Target, a Roadblock/LAMTOR2 domain-containing protein from Myxococcia: MKVHRWGGPIEARRDHGTYGPERYDPEMTPLKISTEQMIALHTFFAEAAAVGEEALGEKTGCDTEVEVQEIRATALAEFGERGLCLSDDLVASTMGRLEGRLPGTLCLSLEPEEALLWARLAGGEDPIGAFVTLSRTLLEGVSSALGGLLEGHAGFVGAALVEEPELAMLVKTHAPSDTIVFSTRLRIDARDEVFTAVSHMLVEPKYLARVLSALSAAHH

Starting minibinder, 87 residues: MLTEEEIRELEKKTVLDFLESFERLVRETGDPETIIKVLAVLLRFFKFSGDKEELKELVKEVIKKNSGYLSEEVVKKLYEEVEKILG

Predicted structure:
């Protein structure tokens, strides 16, 4: 039997069960995420974005809105090809590790010129430091939401300008090949400027059920 | 909310975690080009984390510890990347 590969973005999948030979049902994954589970994940990421939005507003002193525009789930092996991509060239990225009951990797990327502009809107004299601080502030929403549900914490290791293939290479060498990458495109509105960011959360399949279970319990 | 000290300790722990993954890569792959590229990319992220001299010593120690899995040429290139990026 051939294992399903995780399919395209936002696509809801019904439980396939066992079925016959490949008649070009094109993507099969070893894990099936139901429509209900995708809705729960979207709700979770929207809640994480809301926490990040409030923290950004406090940090910058301006009204800030963070909206989840798209969520995509991709197998790690296909991340550079089928993952949610911000740019065909360089991005400004920061990277961190989530610890505790859901170990994993977190990344945030923005176009370099948007990252510089964002850092200037926050003020200060160190645009790289401001970029790192704002990025950590936004991603603390994800770790805070997970910490409330799974008691996890995240540490971040600074920022770099990278090409998407370089980031993909680093991420692929850091995680098992059966890792699922949840990518989120975010729209950030602050002080009449609009910024686009992509965040990535890497989850090993054995921890994915734990995440989905925690989200179901919290939904009450 | 974590304190600034707690955040700094998490950053240190995270650097060590990424270096542990790099050590695994060194032991498990025979591709020196990948090893050199991965370290170079990691160092670009680390450059703004913590004490630069302490980080430099830590990375050099990791390279030395794992040098038995590497040719002398690769070890030399890894040390060159450390000096190039961390100064």

The site spans a set of target strands, including M95, R97 and H153 to V162, and an adjoining helical surface from E166 to H174. Binder helix 1 runs across R97, G155 and V157 toward H174, while helix 2 meets E166, M169, L170 and the strands beside them. All structures and binding effects described here are computed, not measured. Each mutant is compared with its parent, the best design up to that point.

## Mutant 1

The model suggests that L2D+D17S+F18I+F46W leaves affinity far lower than before. In the parent, binder L2 touches target H153, D17 forms a salt bridge with target R97, F18 lies against target M95, R97, V157 and H174, and F46 meets target V157. The mutant cannot be placed reliably on the target. Losing a charge pair and a broad aromatic contact could both matter, but the edits are not separated.

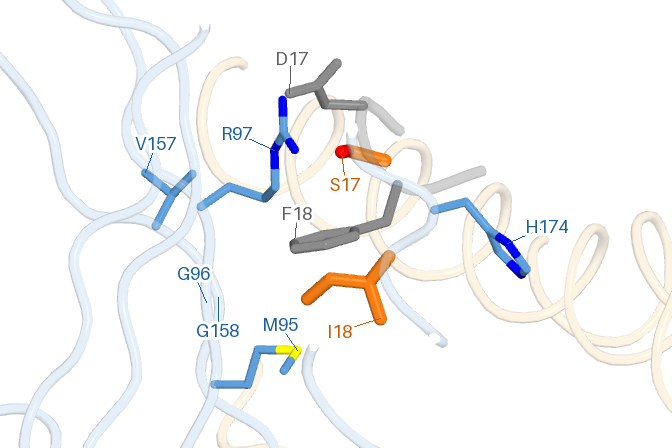
Binder F18I and D17S near target M95, R97, V157 and H174, with old side chains gray, new ones orange and target residues blue. Throughout, dashed lines are the polar contacts of just the one model drawn; only those that persist from model to model count as bonds in the text.

## Mutant 2

The binder receives V15F+D17N+L42A+F48L, and the predicted outcome is a steep decline. No dependable binding mode emerges. Neutral N17 cannot keep the salt bridge to target R97, and the other edits resize side chains that touched target V157, L170 and I128, respectively. Any of these could contribute.

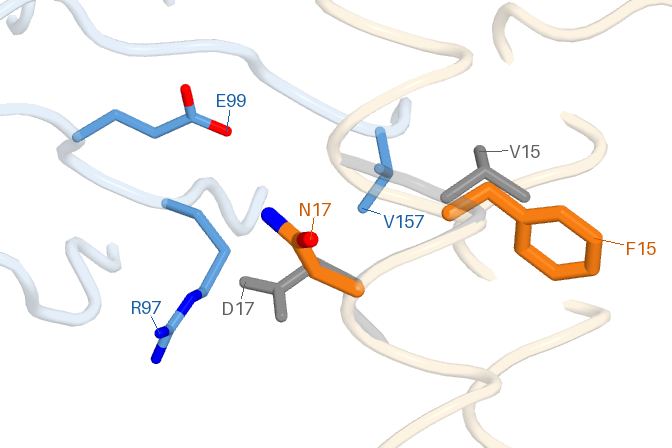
Binder D17N and V15F, laid onto the parent's pose, near target R97, E99 and V157.

## Mutant 3

L2I+K13F severely compromises predicted affinity. The parent's L2 rests against target H153, and its K13 pairs with target E99. Phenylalanine removes that charge pair and puts a nonpolar ring near an acid, while isoleucine reshapes the H153 contact. The mutant's placement is too uncertain to show which matters.

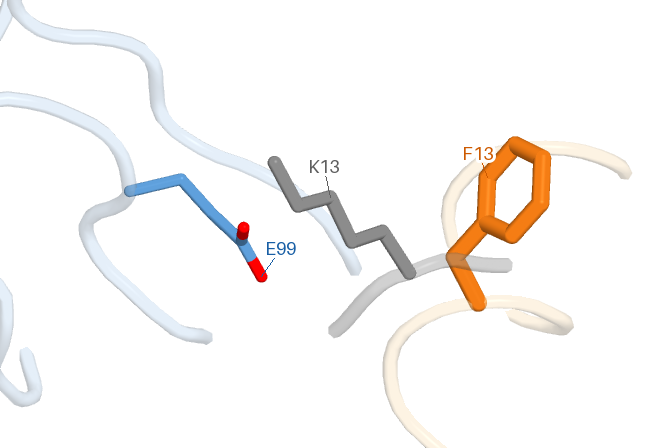
Binder K13F beside target E99.

## Mutant 4

For K13N+V38F, the computed result is a gain in binding over the parent. Binder N13 gives up the salt bridge to target E99 and has no persistent contact here. On helix 2, F38 keeps the valine's contacts with target M169 and T173 and also reaches L170, while binder V41 picks up M169. The larger ring plausibly covers this mostly nonpolar patch better, although the edits are not tested apart. The E99 salt bridge is evidently dispensable in this combination. Both edits are carried forward.

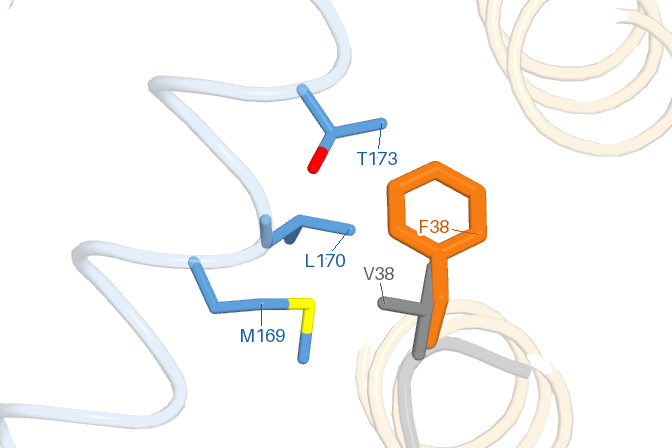
Binder V38F against target M169, L170 and T173, with the old binder laid onto the new pose.

## Mutant 5

With V41S, the binder is predicted to bind much less readily. Binder V41 sits against target E166, M169 and L170. Serine makes a hydrogen bond to E166 but loses both hydrophobic partners. The binder shifts, and its S49 loses a hydrogen bond to the target V157 backbone. The new polar bond apparently cannot replace nonpolar packing here.

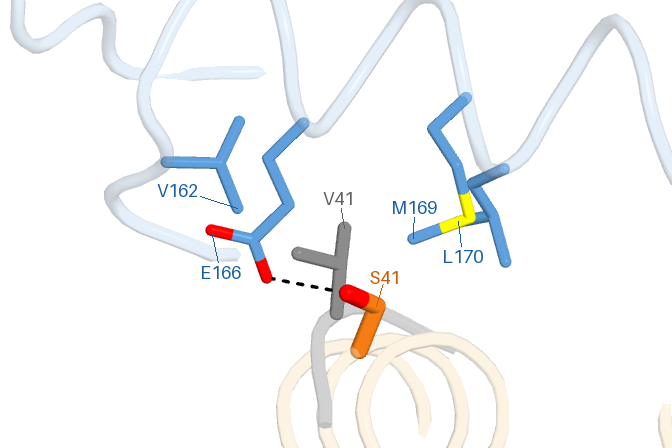
Binder V41S among target V162, E166, M169 and L170.

## Mutant 6

The binder with E23N+F46N is expected to bind far less avidly than the parent, and the model finds no reliable position for it. Binder E23 has no lasting target contact, whereas F46 leans on target V157. Replacing that ring with a small polar amide is the likelier cause, though an indirect effect of E23N remains possible.

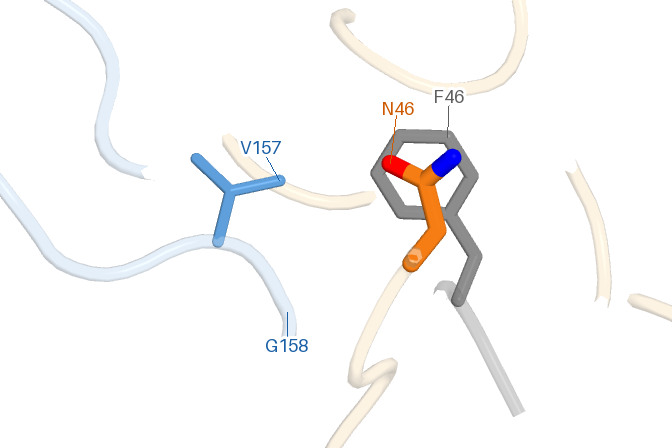
Binder F46N, laid onto the parent's pose, near target V157 and G158.

## Mutant 7

The model suggests that I7W raises affinity. Binder I7, early in helix 1, makes no consistent contact, but tryptophan reaches target R136 and G155. The binder also moves, bringing its L10 against target V157 and its F46 against target G158. A broad indole can lie along an arginine side chain and over the backbone that glycine leaves exposed, which may explain the gain. I7W joins the parent.

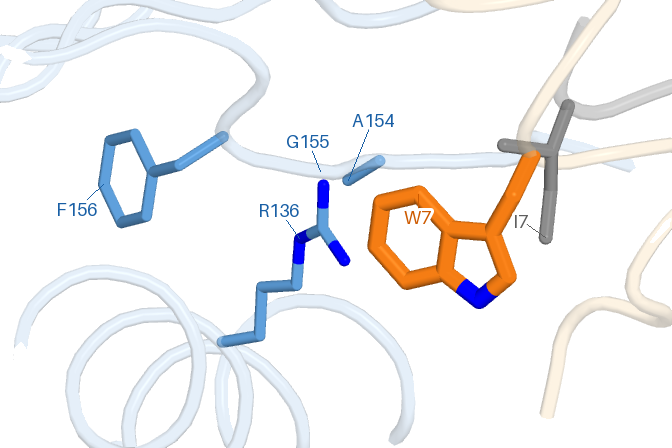
Binder W7, from I7W, beside target R136, A154, G155 and F156.

## Mutant 8

The edit S49D brings a decline in predicted binding. Binder S49, in the loop after helix 2, hydrogen-bonds to the target V157 backbone, and aspartate keeps no stable contact. Binder L42 gains target L170, but W7 loses target G155 and L10 loses target R97 and V157. A small hydroxyl, which can donate a hydrogen bond, seems to suit this strand better than a carboxylate.

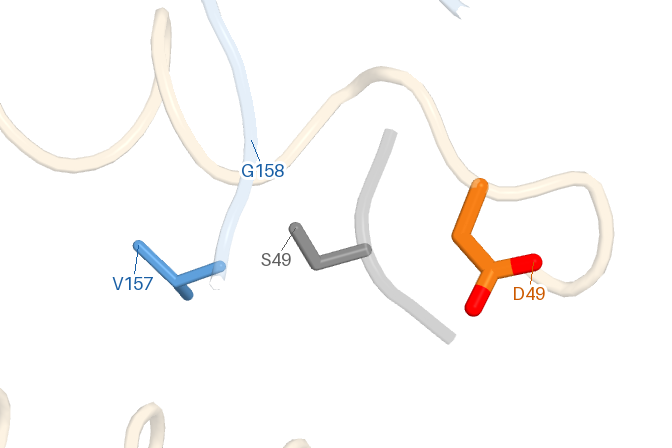
Binder S49D next to target V157 and G158.

## Mutant 9

T29S+G30D+L55F+V74T boosts predicted affinity. Binder positions 29 and 30 lie in a loop, 55 in helix 3 and 74 in helix 4, and none holds a sustained target contact before or after. The contacts therefore do not explain the gain. An effect on the binder's own fold is possible, and all four edits are kept.

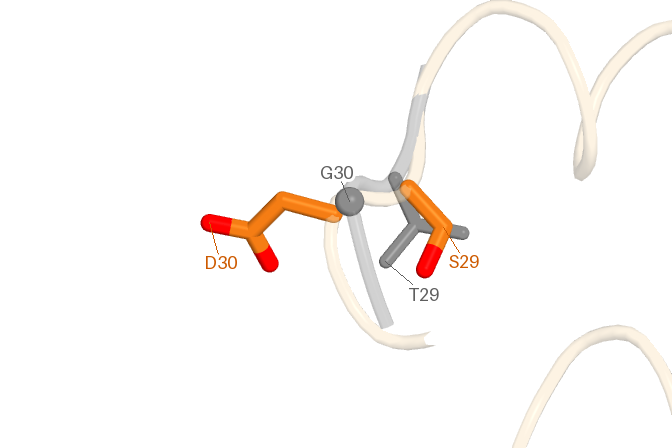
Binder T29S and G30D, with the old binder laid onto the new pose and no target residue close enough to draw.

## Mutant 10

For E11F+F38S+F46W+S49T, computed binding falls far below that of the parent. Binder F11 adds target F156 to the existing V157 contact. However, S38 only grazes target M169, L170 and T173, W46 keeps target V157 but loses G158, and T49 merely brushes V157 without the serine's hydrogen bond. The binder shifts, exchanging several other contacts. Uncovering the patch under F38 is a plausible contributor, but no edit is isolated.

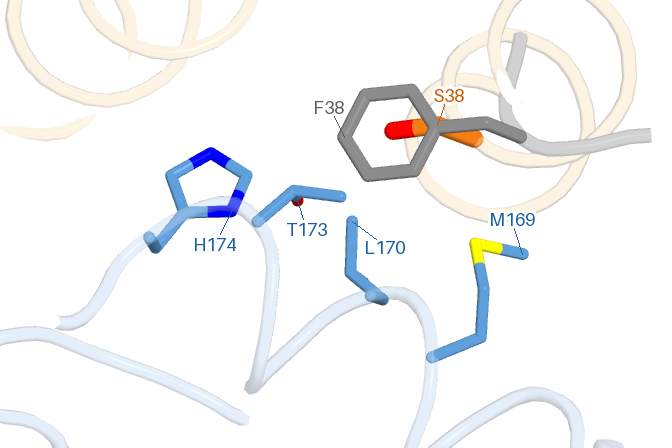
Binder F38S facing target M169, L170, T173 and H174.

## Mutant 11

Carrying E6Q+W7P+E9Q+F45W, the binder is predicted to bind much less readily. Binder Q6 loses target H153, P7 loses target R136 and G155, and position 9 stays off the interface. Proline may also disturb helix 1. The parent's F45 nestles among target S93, T94, M95, A159, A160, V162, L167 and L170. W45 keeps most of these and adds G158, but loses V162 and a backbone-to-backbone hydrogen bond with A159 as the binder moves. Both the removal of W7 and crowding at position 45 could be responsible.

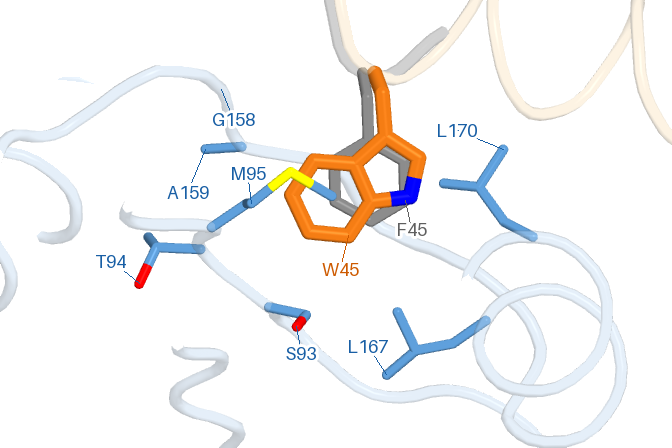
Binder F45W among target S93, T94, M95, A159, L167 and L170.

## Mutant 12

The binder with V41H is expected to bind far less avidly than the parent. Histidine keeps the contact with target E166 but loses L170. The binder is displaced, breaking the salt bridge from its R44 to target E166 and the contact from its E6 to target H153. Together with V41S, this suggests that position 41 needs a compact nonpolar side chain, since both a smaller and a larger polar one fare poorly.

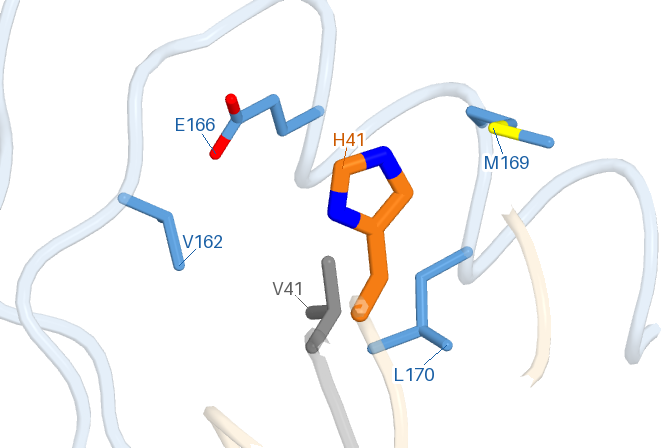
Binder V41H near target V162, E166, M169 and L170.

## Mutant 13

The model suggests that L16F+F18A leaves affinity far lower, with no trustworthy bound arrangement. Binder L16 has no regular target contact, while F18 in this parent lies against target M95, L170 and H174. Alanine would leave a gap between the target's strand and helix. This fits the loss in the mutant containing F18I, although neither changes F18 alone.

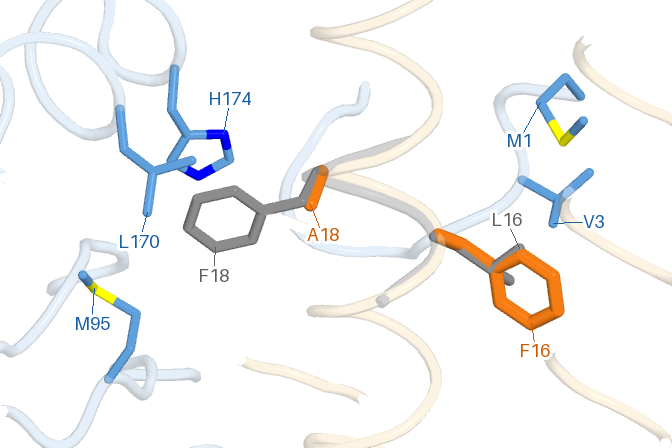
Binder L16F and F18A, laid onto the parent's pose, with target M1, V3, M95, L170 and H174.

## Mutant 14

The edit F38Q produces a large drop in predicted binding. Glutamine still touches target M169 and makes a hydrogen bond to T173, but loses L170. As the binder shifts, its E6 leaves target H153, its T14 leaves target R97, and its K37 loses a salt bridge to target E166. This single edit shows that F38 matters in the model. The valine, serine and glutamine versions all fit the inference that a large nonpolar side chain reaching L170 serves best.

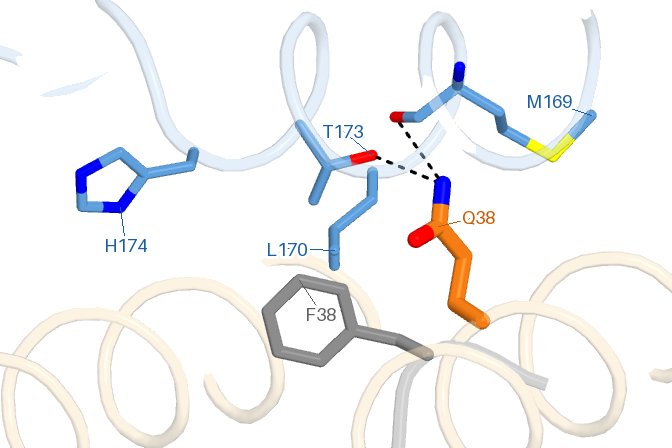
Binder F38Q beside target M169, L170, T173 and H174.

## Mutant 15

T14N+D17K+E20Y+R24L sharply compromises predicted affinity, leaving the binder's position unresolved. In the parent, T14 touches target R97 and V157, and D17 pairs with R97. Binder E20 and R24 make no enduring contact. Lysine at 17 would turn attraction to R97 into repulsion, a plausible cause that is confounded with the other edits.

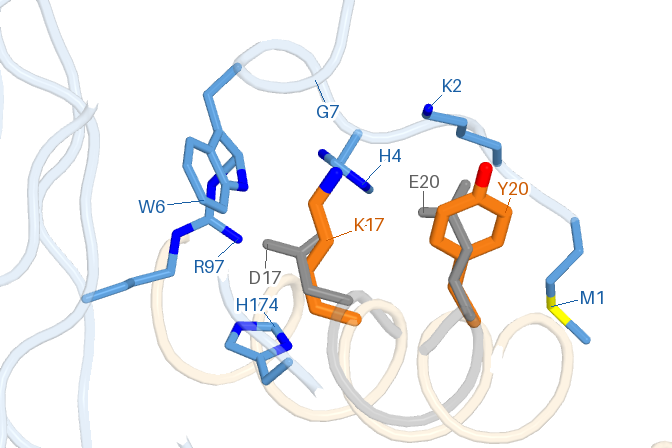
Binder D17K and E20Y, laid onto the parent's pose, with target R97 and H174 and the N-terminal target residues M1, K2, H4, W6 and G7.

## Final design and target preferences

The best design is mutant 9, which carries I7W+K13N+T29S+G30D+V38F+L55F+V74T. It is predicted to bind far better than the starting design, and its interface is modelled with confidence.

Final sequence: MLTEEEWRELEKNTVLDFLESFERLVRESDDPETIIKFLAVLLRFFKFSGDKEEFKELVKEVIKKNSGYLSEETVKKLYEEVEKILG

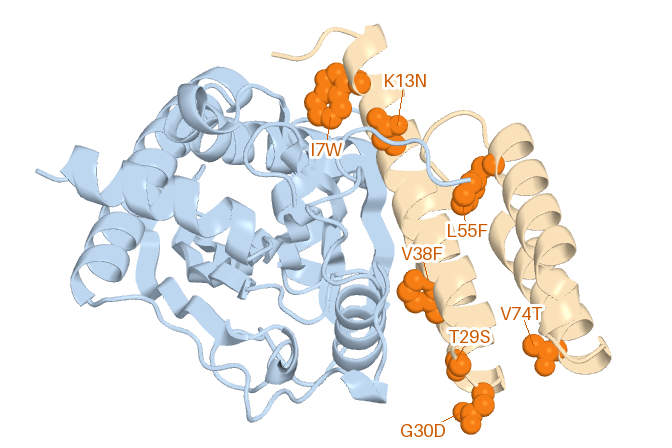
The final complex, with the target pale blue, the binder pale orange and side chains that differ from the start as orange spheres.

The predictions favor nonpolar coverage of the target's helical patch, with a large aromatic at binder position 38 over target M169, L170 and T173 and a compact valine at 41 against target L170. On the strand side, they favor tryptophan at binder position 7 over target R136 and G155, and serine at 49 bonded to the target V157 backbone. Single edits support each of these choices.

Less directly, they favor keeping binder F18 and F45 against target M95 and L170, F46 against target V157, and an acid at 17 opposite target R97. Every mutant altering these fares much worse, but each carries other edits too. Binder K37 and R44 add salt bridges to target E166 and are never varied.

The predictions argue against polar side chains at binder positions 38 and 41, aspartate at 49, and, more tentatively, shrinking the interface aromatics. In particular, a new hydrogen bond does not compensate for lost packing against target L170.